Side-chain swaps in a nanobody against a Nocardia phosphopantetheine-binding protein

Target, from an unclassified Nocardia (possibly one domain of the full protein): MTATTTKVASYITSSFARDLVGTELPGDADLHAMGIVNSLGLVRLVSWVGQEFDIPVAELDFTPDQFHTVDRIVEFIRIHTDRRP

Starting nanobody (VHH, 126 residues): QVQLQESGGGLVQAGGSLTLSCAVSGLTFADNVIGWFRQAPGKEREFVAAIDLSDDDTYYTDSVKGRFTISRDNAKNTVFLQMNSLKPEDTAVYYCAAIQVYYDRSTGRWELSIYWGQGTQVTVSS

The two are predicted to dock like this:
Amino acid sequence: MTATTTKVASYITSSFARDLVGTELPGDADLHAMGIVNSLGLVRLVSWVGQEFDIPVAELDFTPDQFHTVDRIVEFIRIHTDRRP
Amino acid sequence: QVQLQESGGGLVQAGGSLTLSCAVSGLTFADNVIGWFRQAPGKEREFVAAIDLSDDDTYYTDSVKGRFTISRDNAKNTVFLQMNSLKPEDTAVYYCAAIQVYYDRSTGRWELSIYWGQGTQVTVSS
Repeated sequence: MTATTTKVASYITSSFARDLVGTELPGDADLHAMGIVNSLGLVRLVSWVGQEFDIPVAELDFTPDQFHTVDRIVEFIRIHTDRRP
Repeated sequence: QVQLQESGGGLVQAGGSLTLSCAVSGLTFADNVIGWFRQAPGKEREFVAAIDLSDDDTYYTDSVKGRFTISRDNAKNTVFLQMNSLKPEDTAVYYCAAIQVYYDRSTGRWELSIYWGQGTQVTVSS
């Protein structure tokens, strides 16, 4: 598990699923289907990712599927930080 | 068709206040989040605040928390951004956006649509 994966999973559990704090959130768990992240929750999560990793998310064309799981979010971060100065 | 029209922008001195309005029409039965974004000259557009129209839950970016308040008028489908304690770094074009998450049966996937207004200029002089 990478440092990025840990940071994302911890933010999600502490922000949206406090009863899961201290348990490992599987990287392929569907956050929307599990009811952990609703539509406003998606806005919060995307905004946090943009701020935490310095990604201009409001300028990007993304889909809910890119934020569907921790693994997808980590992949989104990798793609957009590998191309930044 | 979702339509958004911002109003209420203008010139204000630092420490002052402004209220922006967003008139929203054409919303569907899907989840509806109305947000405010802003873009300063030479910078990328950034998130400011959002409200979930179903339960009035709100979220703010850290730099405006405690200074800005998002709210709505039930009767008119109008969303407001009350901006207090304005700073020169709040100078930007402010955009209202409708954010809808829906299931697209033709793709078999959850999709997101963002509908943007045309923007209203806020200028905060020092």

The site was mostly helical, including the target's S39 to S47 stretch, and also took in the loop around its L60 to T63. In the starting design, the nanobody's D31, V33, D52, D57, I99 and V101 gathered around the target's S39, L40 and V43, and its Y59 lay against the target's R44. Framework residues F37, E44, R45 and F47 covered the target's V43, S47, P56, A58 and E59. In CDR3, L112 rested on the target's P64 and R109 formed a salt bridge with the target's D65.

Every structure and effect described here was computed, and none was measured. Residues are numbered sequentially along each chain, without an antibody numbering scheme. Each mutant was made from, and compared with, the best design up to that point, called the parent sequence.

1. The first mutant swapped I to T at position 99 in CDR3, where the isoleucine lay against the target's V43. Its predicted affinity came out behind that of the parent sequence, and the swap was dropped. The complex could not be placed reliably. Threonine is shorter and carries a hydroxyl, so it probably made a poorer partner for the nonpolar valine.

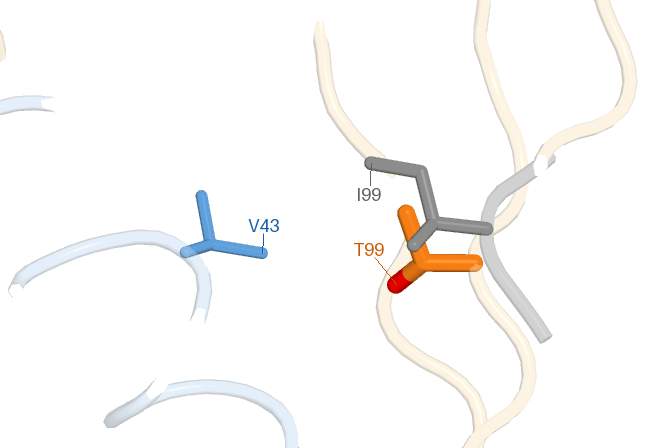
I99T beside the target's V43, with the old side chain in gray, the new one in orange and target residues in blue. The close-ups each come from a single predicted structure, whose polar contacts are dashed; only those that persist from model to model count as bonds in the text.

2. This mutant swapped L to R at position 112 in CDR3, where the leucine rested on the target's P64. L112R was predicted to leave binding about the same and was not kept. The arginine touched the target's F62 as well as P64, and the nanobody's V101 also reached P64. However, its R45 left the target's A58, and its R109 lost the salt bridge to the target's D65. The gains and losses may have cancelled.

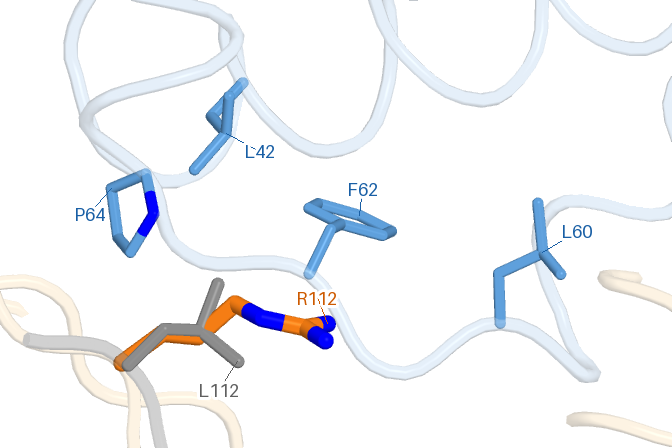
L112R with the target's L42, L60, F62 and P64.

3. In CDR2, D went to E at position 57, which sat against the target's L40. Predicted target engagement was comparable to that of the parent sequence, which stayed in place. The glutamate still met L40, and the hydrogen bond to the target's S39 passed from the nanobody's D31 to the backbone of its V101. A longer side chain with the same charge apparently offered the leucine little more.

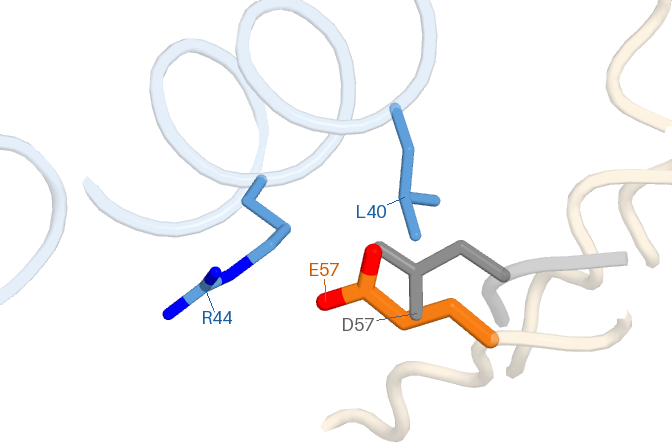
D57E with the target's L40 and R44.

4. Two swaps came together: V to I at position 33 in CDR1 and W to H at position 110 in CDR3. The valine had contacted the target's S39 and L40, while the tryptophan only grazed its P64 and D65. In predicted affinity the double mutant came out ahead, and it became the parent sequence. I33 kept the valine's partners and extended to the target's V43, and H110 settled against the target's H32, P64 and H68. The nanobody's R45 also gained a salt bridge to the target's E59. Better filling of the nonpolar patch and an easier fit for the smaller ring are both plausible, but neither swap was tested alone.

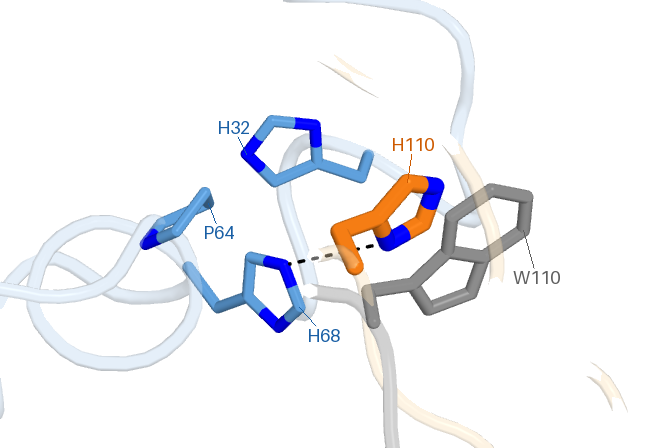
W110H with the target's H32, P64 and H68.

5. Here I was swapped to V at position 99, the CDR3 residue lying on the target's V43. I99V was predicted to weaken binding and was discarded. No dependable model of the complex emerged. Valine is nonpolar but about as short as the threonine of mutant 1, so the two results suggested that the reach of isoleucine mattered.

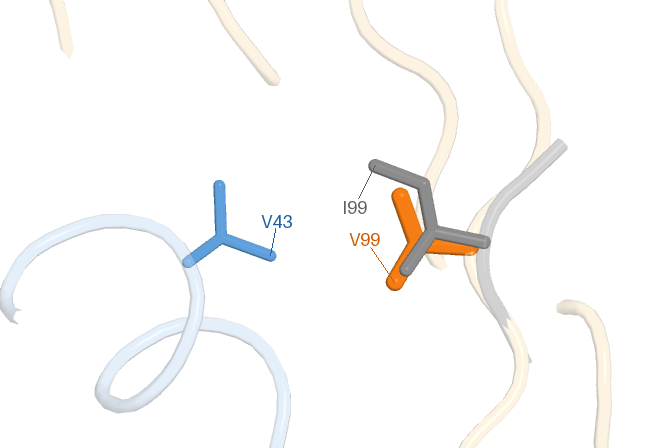
I99V beside the target's V43.

6. The swap was E to V at position 111 in CDR3, where the glutamate only brushed the target's P64. Computed engagement was reduced relative to the parent sequence, so E111 stayed. The mutant had no well-defined placement, and so light a contact did not explain the loss. A valine, which branches close to the backbone, may have disturbed the shape of the loop.

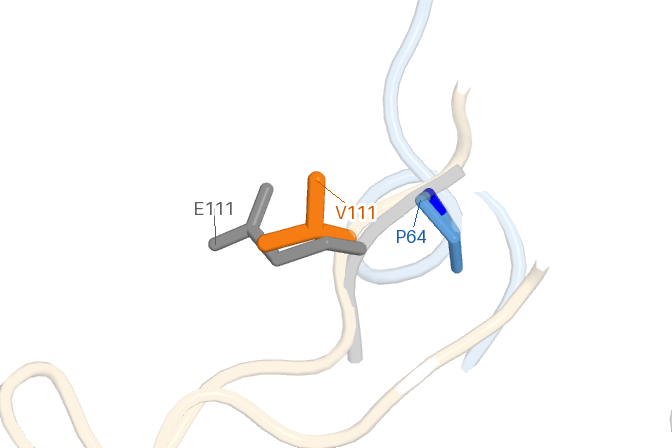
E111V near the target's P64.

7. This mutant changed T to L at position 58 in CDR2, which had only marginal contact with the target's L40. Set against the parent sequence, its predicted affinity came out behind, and it was set aside. Its position on the target was uncertain. Bringing one leucine near another can be favorable, and the contacts gave no reason for the decline here.

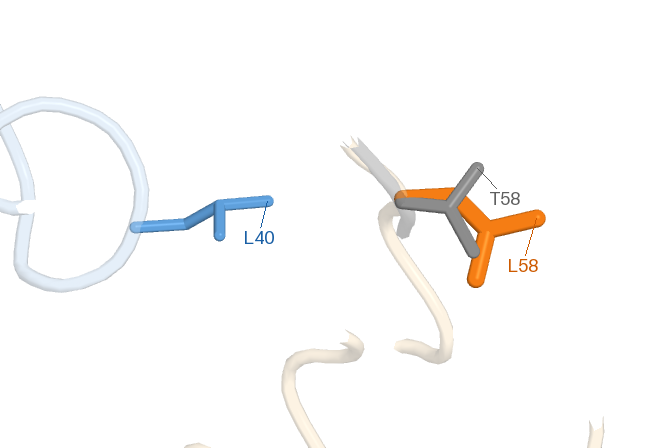
T58L overlaid on the parent's pose, with the target's L40.

8. In CDR3, V was swapped to I at position 101, which lay against the target's S39 and L42. V101I was predicted to improve binding and was carried forward. The isoleucine held both partners and also reached the target's P64. Its extra carbon probably filled space between the leucine and the proline while preserving the branched shape of valine.

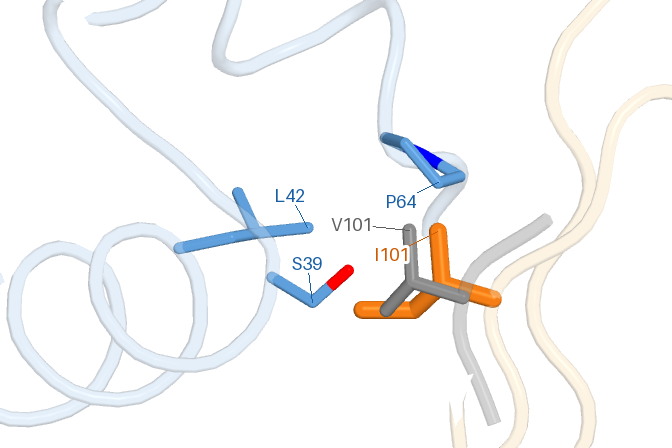
V101I with the target's S39, L42 and P64.

9. This mutant swapped D to G at position 55, a CDR2 residue with no lasting contact with the target. Predicted engagement fell relative to the parent sequence, and the aspartate was retained. The glycine made no steady contact either, while the salt bridge between the nanobody's R45 and the target's E59 disappeared. Any effect was presumably indirect, perhaps because glycine loosened the loop.

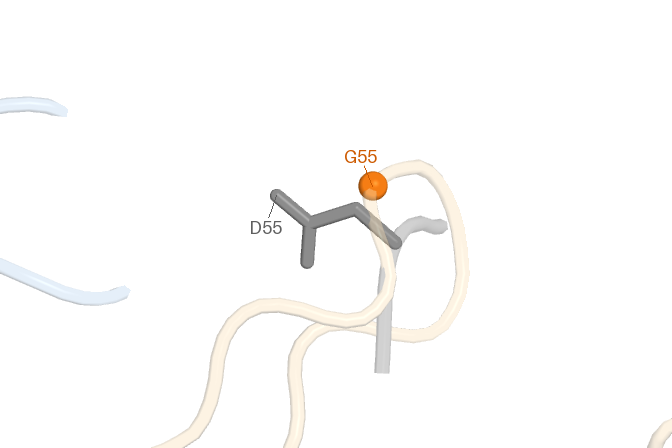
D55G, with no target residue near enough to be drawn.

10. In CDR1, I went to F at position 33, where the isoleucine contacted the target's S39, L40 and V43. The mutant's predicted affinity came out far behind that of the parent sequence, and I33 stayed. No reliable binding arrangement was found. A rigid aromatic ring was probably a poor fit for a space that had accommodated valine and isoleucine.

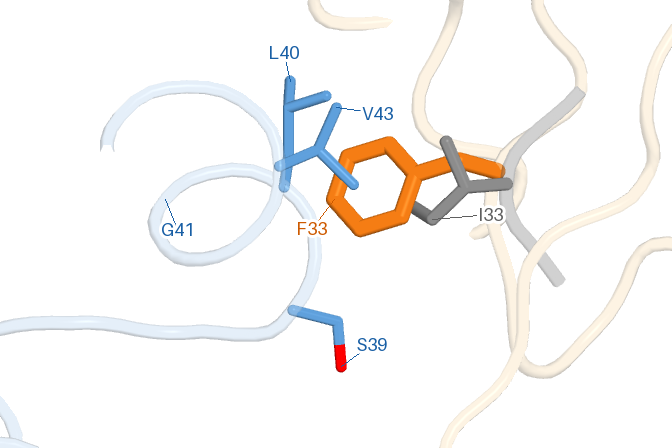
I33F overlaid on the parent's pose, with the target's S39, L40, G41 and V43.

11. The swap was D to R at position 52 in CDR2, where the aspartate sat against the target's L40. D52R had essentially no effect on predicted binding and was not adopted. The arginine kept L40, touched the target's N38 and hydrogen-bonded to its S39, but the nanobody's R45 lost its salt bridge to the target's E59. Since either charge was tolerated, this position seemed not to depend on a particular one.

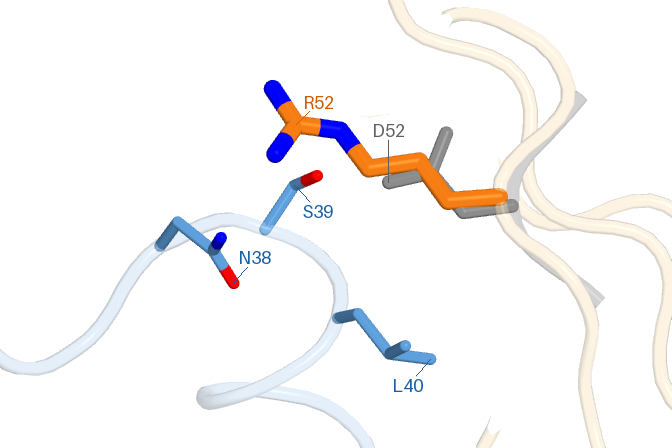
D52R with the target's N38, S39 and L40.

12. The swap of L to R at position 112 was made again, now in a parent sequence carrying I33, I101 and H110, whose leucine touched the target's F62 and P64. Computed engagement improved, and this mutant became the parent sequence. The arginine kept both contacts and hydrogen-bonded to the backbone of the target's L60 and F62, although the nanobody's R45 lost its backbone hydrogen bond to the target's E59. Arginine can lay its carbon chain along a nonpolar surface while its tip donates hydrogen bonds to backbone carbonyls. Those bonds were not seen in mutant 2, so the intervening swaps may have positioned the loop to allow them.

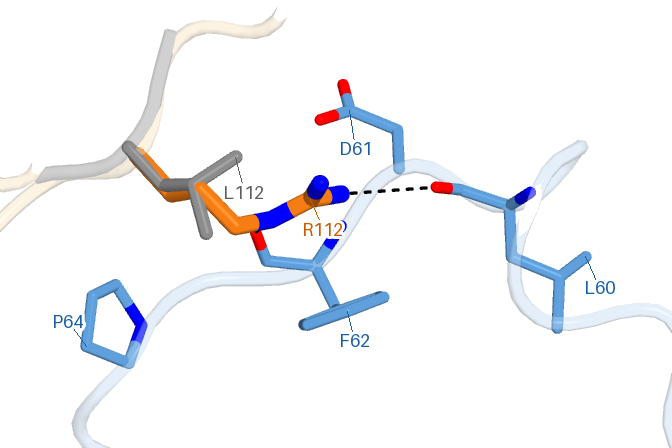
L112R with the target's L60, D61, F62 and P64.

13. This mutant combined D to Y at position 57 in CDR2 with E to H at position 111 in CDR3. The aspartate had lain on the target's L40, and the glutamate had skimmed its T63 and P64. Predicted affinity came out far behind that of the parent sequence, and both swaps were dropped. The complex could not be modelled with confidence. Each swap replaced an acid with a ring, so either bulk or lost charge could have mattered, and their shares could not be separated.

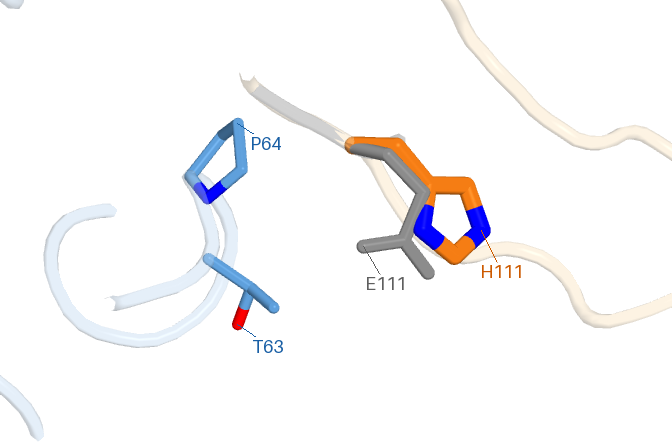
E111H overlaid on the parent's pose, with the target's T63 and P64.

14. In CDR2, A was swapped to T at position 50, where the alanine made only light contact with the target's L40 and V43. A50T was predicted to weaken binding greatly, so the alanine remained. The mutant had no trustworthy pose. Threonine may have crowded this spot or pushed a hydroxyl against nonpolar side chains, since light contact need not mean spare room.

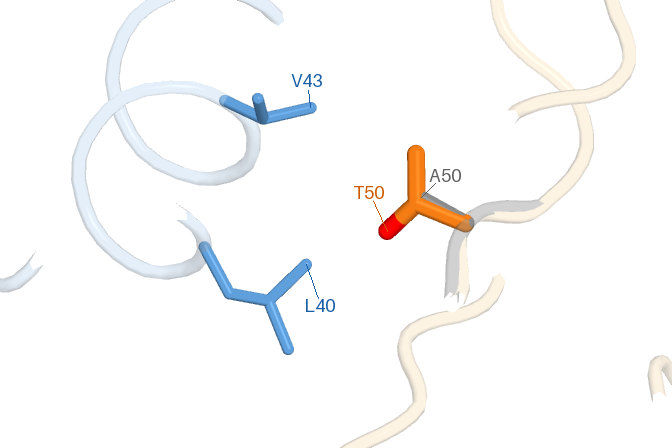
A50T overlaid on the parent's pose, with the target's L40 and V43.

15. Here I went to L at position 33, the CDR1 residue facing the target's S39, L40 and V43. Predicted engagement was sharply reduced relative to the parent sequence, and the swap was discarded. No clear docking position emerged. Leucine matches isoleucine in size but, like phenylalanine, branches farther from the backbone. The position therefore seemed to favor the beta-branched shape shared by valine and isoleucine.

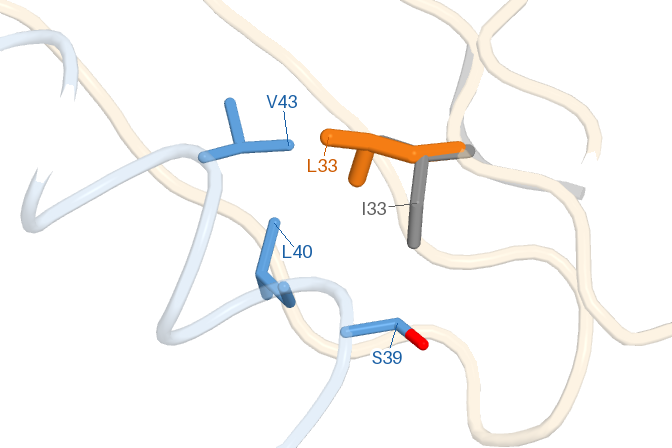
I33L overlaid on the parent's pose, with the target's S39, L40 and V43.

16. This mutant swapped T to Y at position 58 in CDR2, at the fringe of the target's L40. Its predicted affinity came out about even with that of the parent sequence, which was unchanged. The tyrosine likewise only grazed L40, suggesting that the ring lay mostly outside the interface. Bulk alone was thus an unlikely cause of the leucine result in mutant 7.

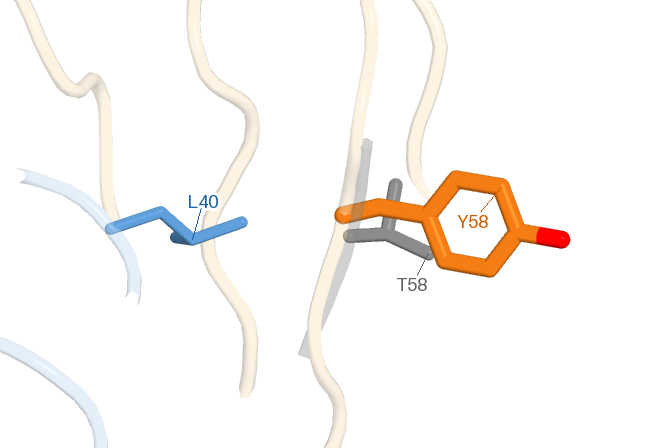
T58Y near the target's L40.

17. The swap was T to S at position 58, the same threonine that brushed the target's L40. T58S was predicted to have little or no effect on binding and was not kept. Serine made the same faint contact. Threonine, tyrosine and serine all carry a hydroxyl that leucine lacks, which could indicate a preference for some polarity, though no target contact supported this.

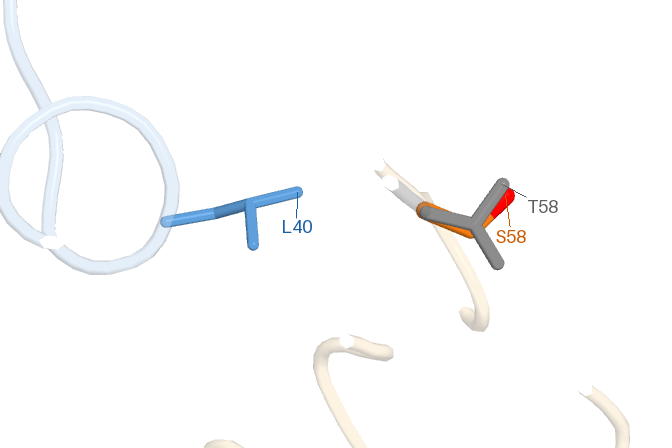
T58S near the target's L40.

18. This mutant paired I to F at position 33 with Y to R at position 59 in CDR2. The isoleucine had contacted the target's S39, L40 and V43, and the tyrosine had lain against its R44. Computed engagement was far below that of the parent sequence, and neither swap was kept. The placement of the nanobody was unresolved. I33F alone had caused a large predicted loss in mutant 10 and could have accounted for this one. An arginine facing the target's R44 might also be repelled, but that swap was not isolated.

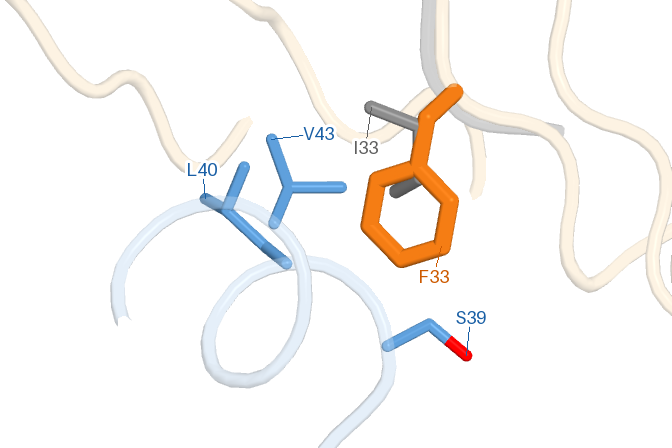
I33F overlaid on the parent's pose, with the target's S39, L40 and V43.

19. In CDR3, R was swapped to F at position 112, where the arginine touched the target's F62 and P64 and hydrogen-bonded to the backbone of its L60 and F62. The mutant's predicted affinity came out far behind, and R112 stayed. The phenylalanine lay against the target's L42, F62, T63 and P64. The nanobody's I101 regained contact with the target's P64, its T61 hydrogen-bonded to the target's Q51, and its H110 made a backbone hydrogen bond with the target's D65. These additions apparently did not make up for the arginine's hydrogen bonds, which phenylalanine cannot form.

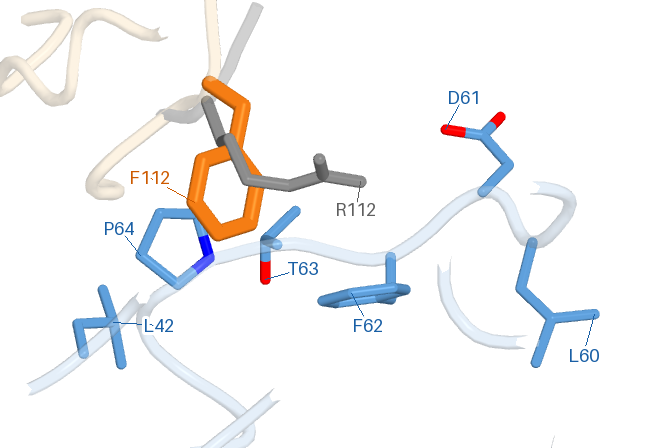
R112F with the target's L42, L60, D61, F62, T63 and P64.

The best design overall was mutant 12, carrying V33I, V101I, W110H and L112R. It was predicted to bind far better than the starting nanobody, and its modelled interface was moderately confident.

Final sequence: QVQLQESGGGLVQAGGSLTLSCAVSGLTFADNIIGWFRQAPGKEREFVAAIDLSDDDTYYTDSVKGRFTISRDNAKNTVFLQMNSLKPEDTAVYYCAAIQIYYDRSTGRHERSIYWGQGTQVTVSS

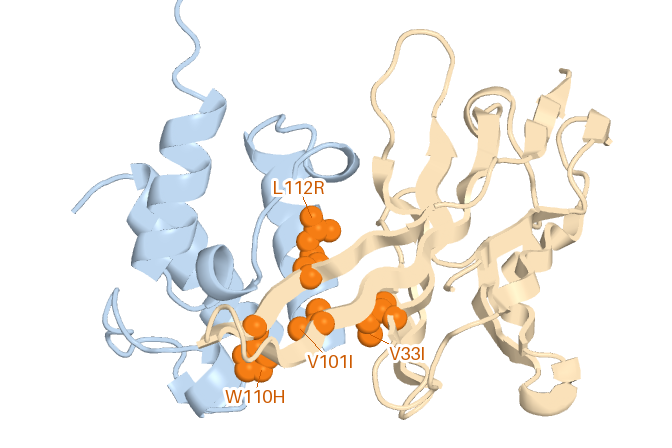
The whole final complex, with the target in pale blue, the nanobody in pale orange and the side chains that differ from the start as orange spheres.

The predictions favored closely fitted, branched nonpolar side chains over the target's S39, L40, L42 and V43, with isoleucine at nanobody positions 33, 99 and 101 and a small alanine at 50. At the target's loop they favored arginine at 112, able both to lie on F62 and P64 and to bond to the backbone of L60 and F62, although this benefit appeared only after the other retained swaps. Histidine at 110 also sat on the target's P64, but its gain was never separated from that of I33.

The rest of the final interface was inherited from the start. The nanobody's F37 and F47 covered the target's A58, V43 and S47, its E44 met the target's P56, its R45 paired with the target's E59, and its Y59 lay on the target's R44. None of these was swapped alone. Near the target's L40 there was more latitude, with R tolerated at nanobody position 52, E at 57, and S or Y at 58.

The predictions argued against shortening position 99, placing leucine or phenylalanine at 33, putting threonine at 50, or trading R112 for phenylalanine. They also disfavored G55, L58 and V111, even though the residues replaced had little or no contact with the target.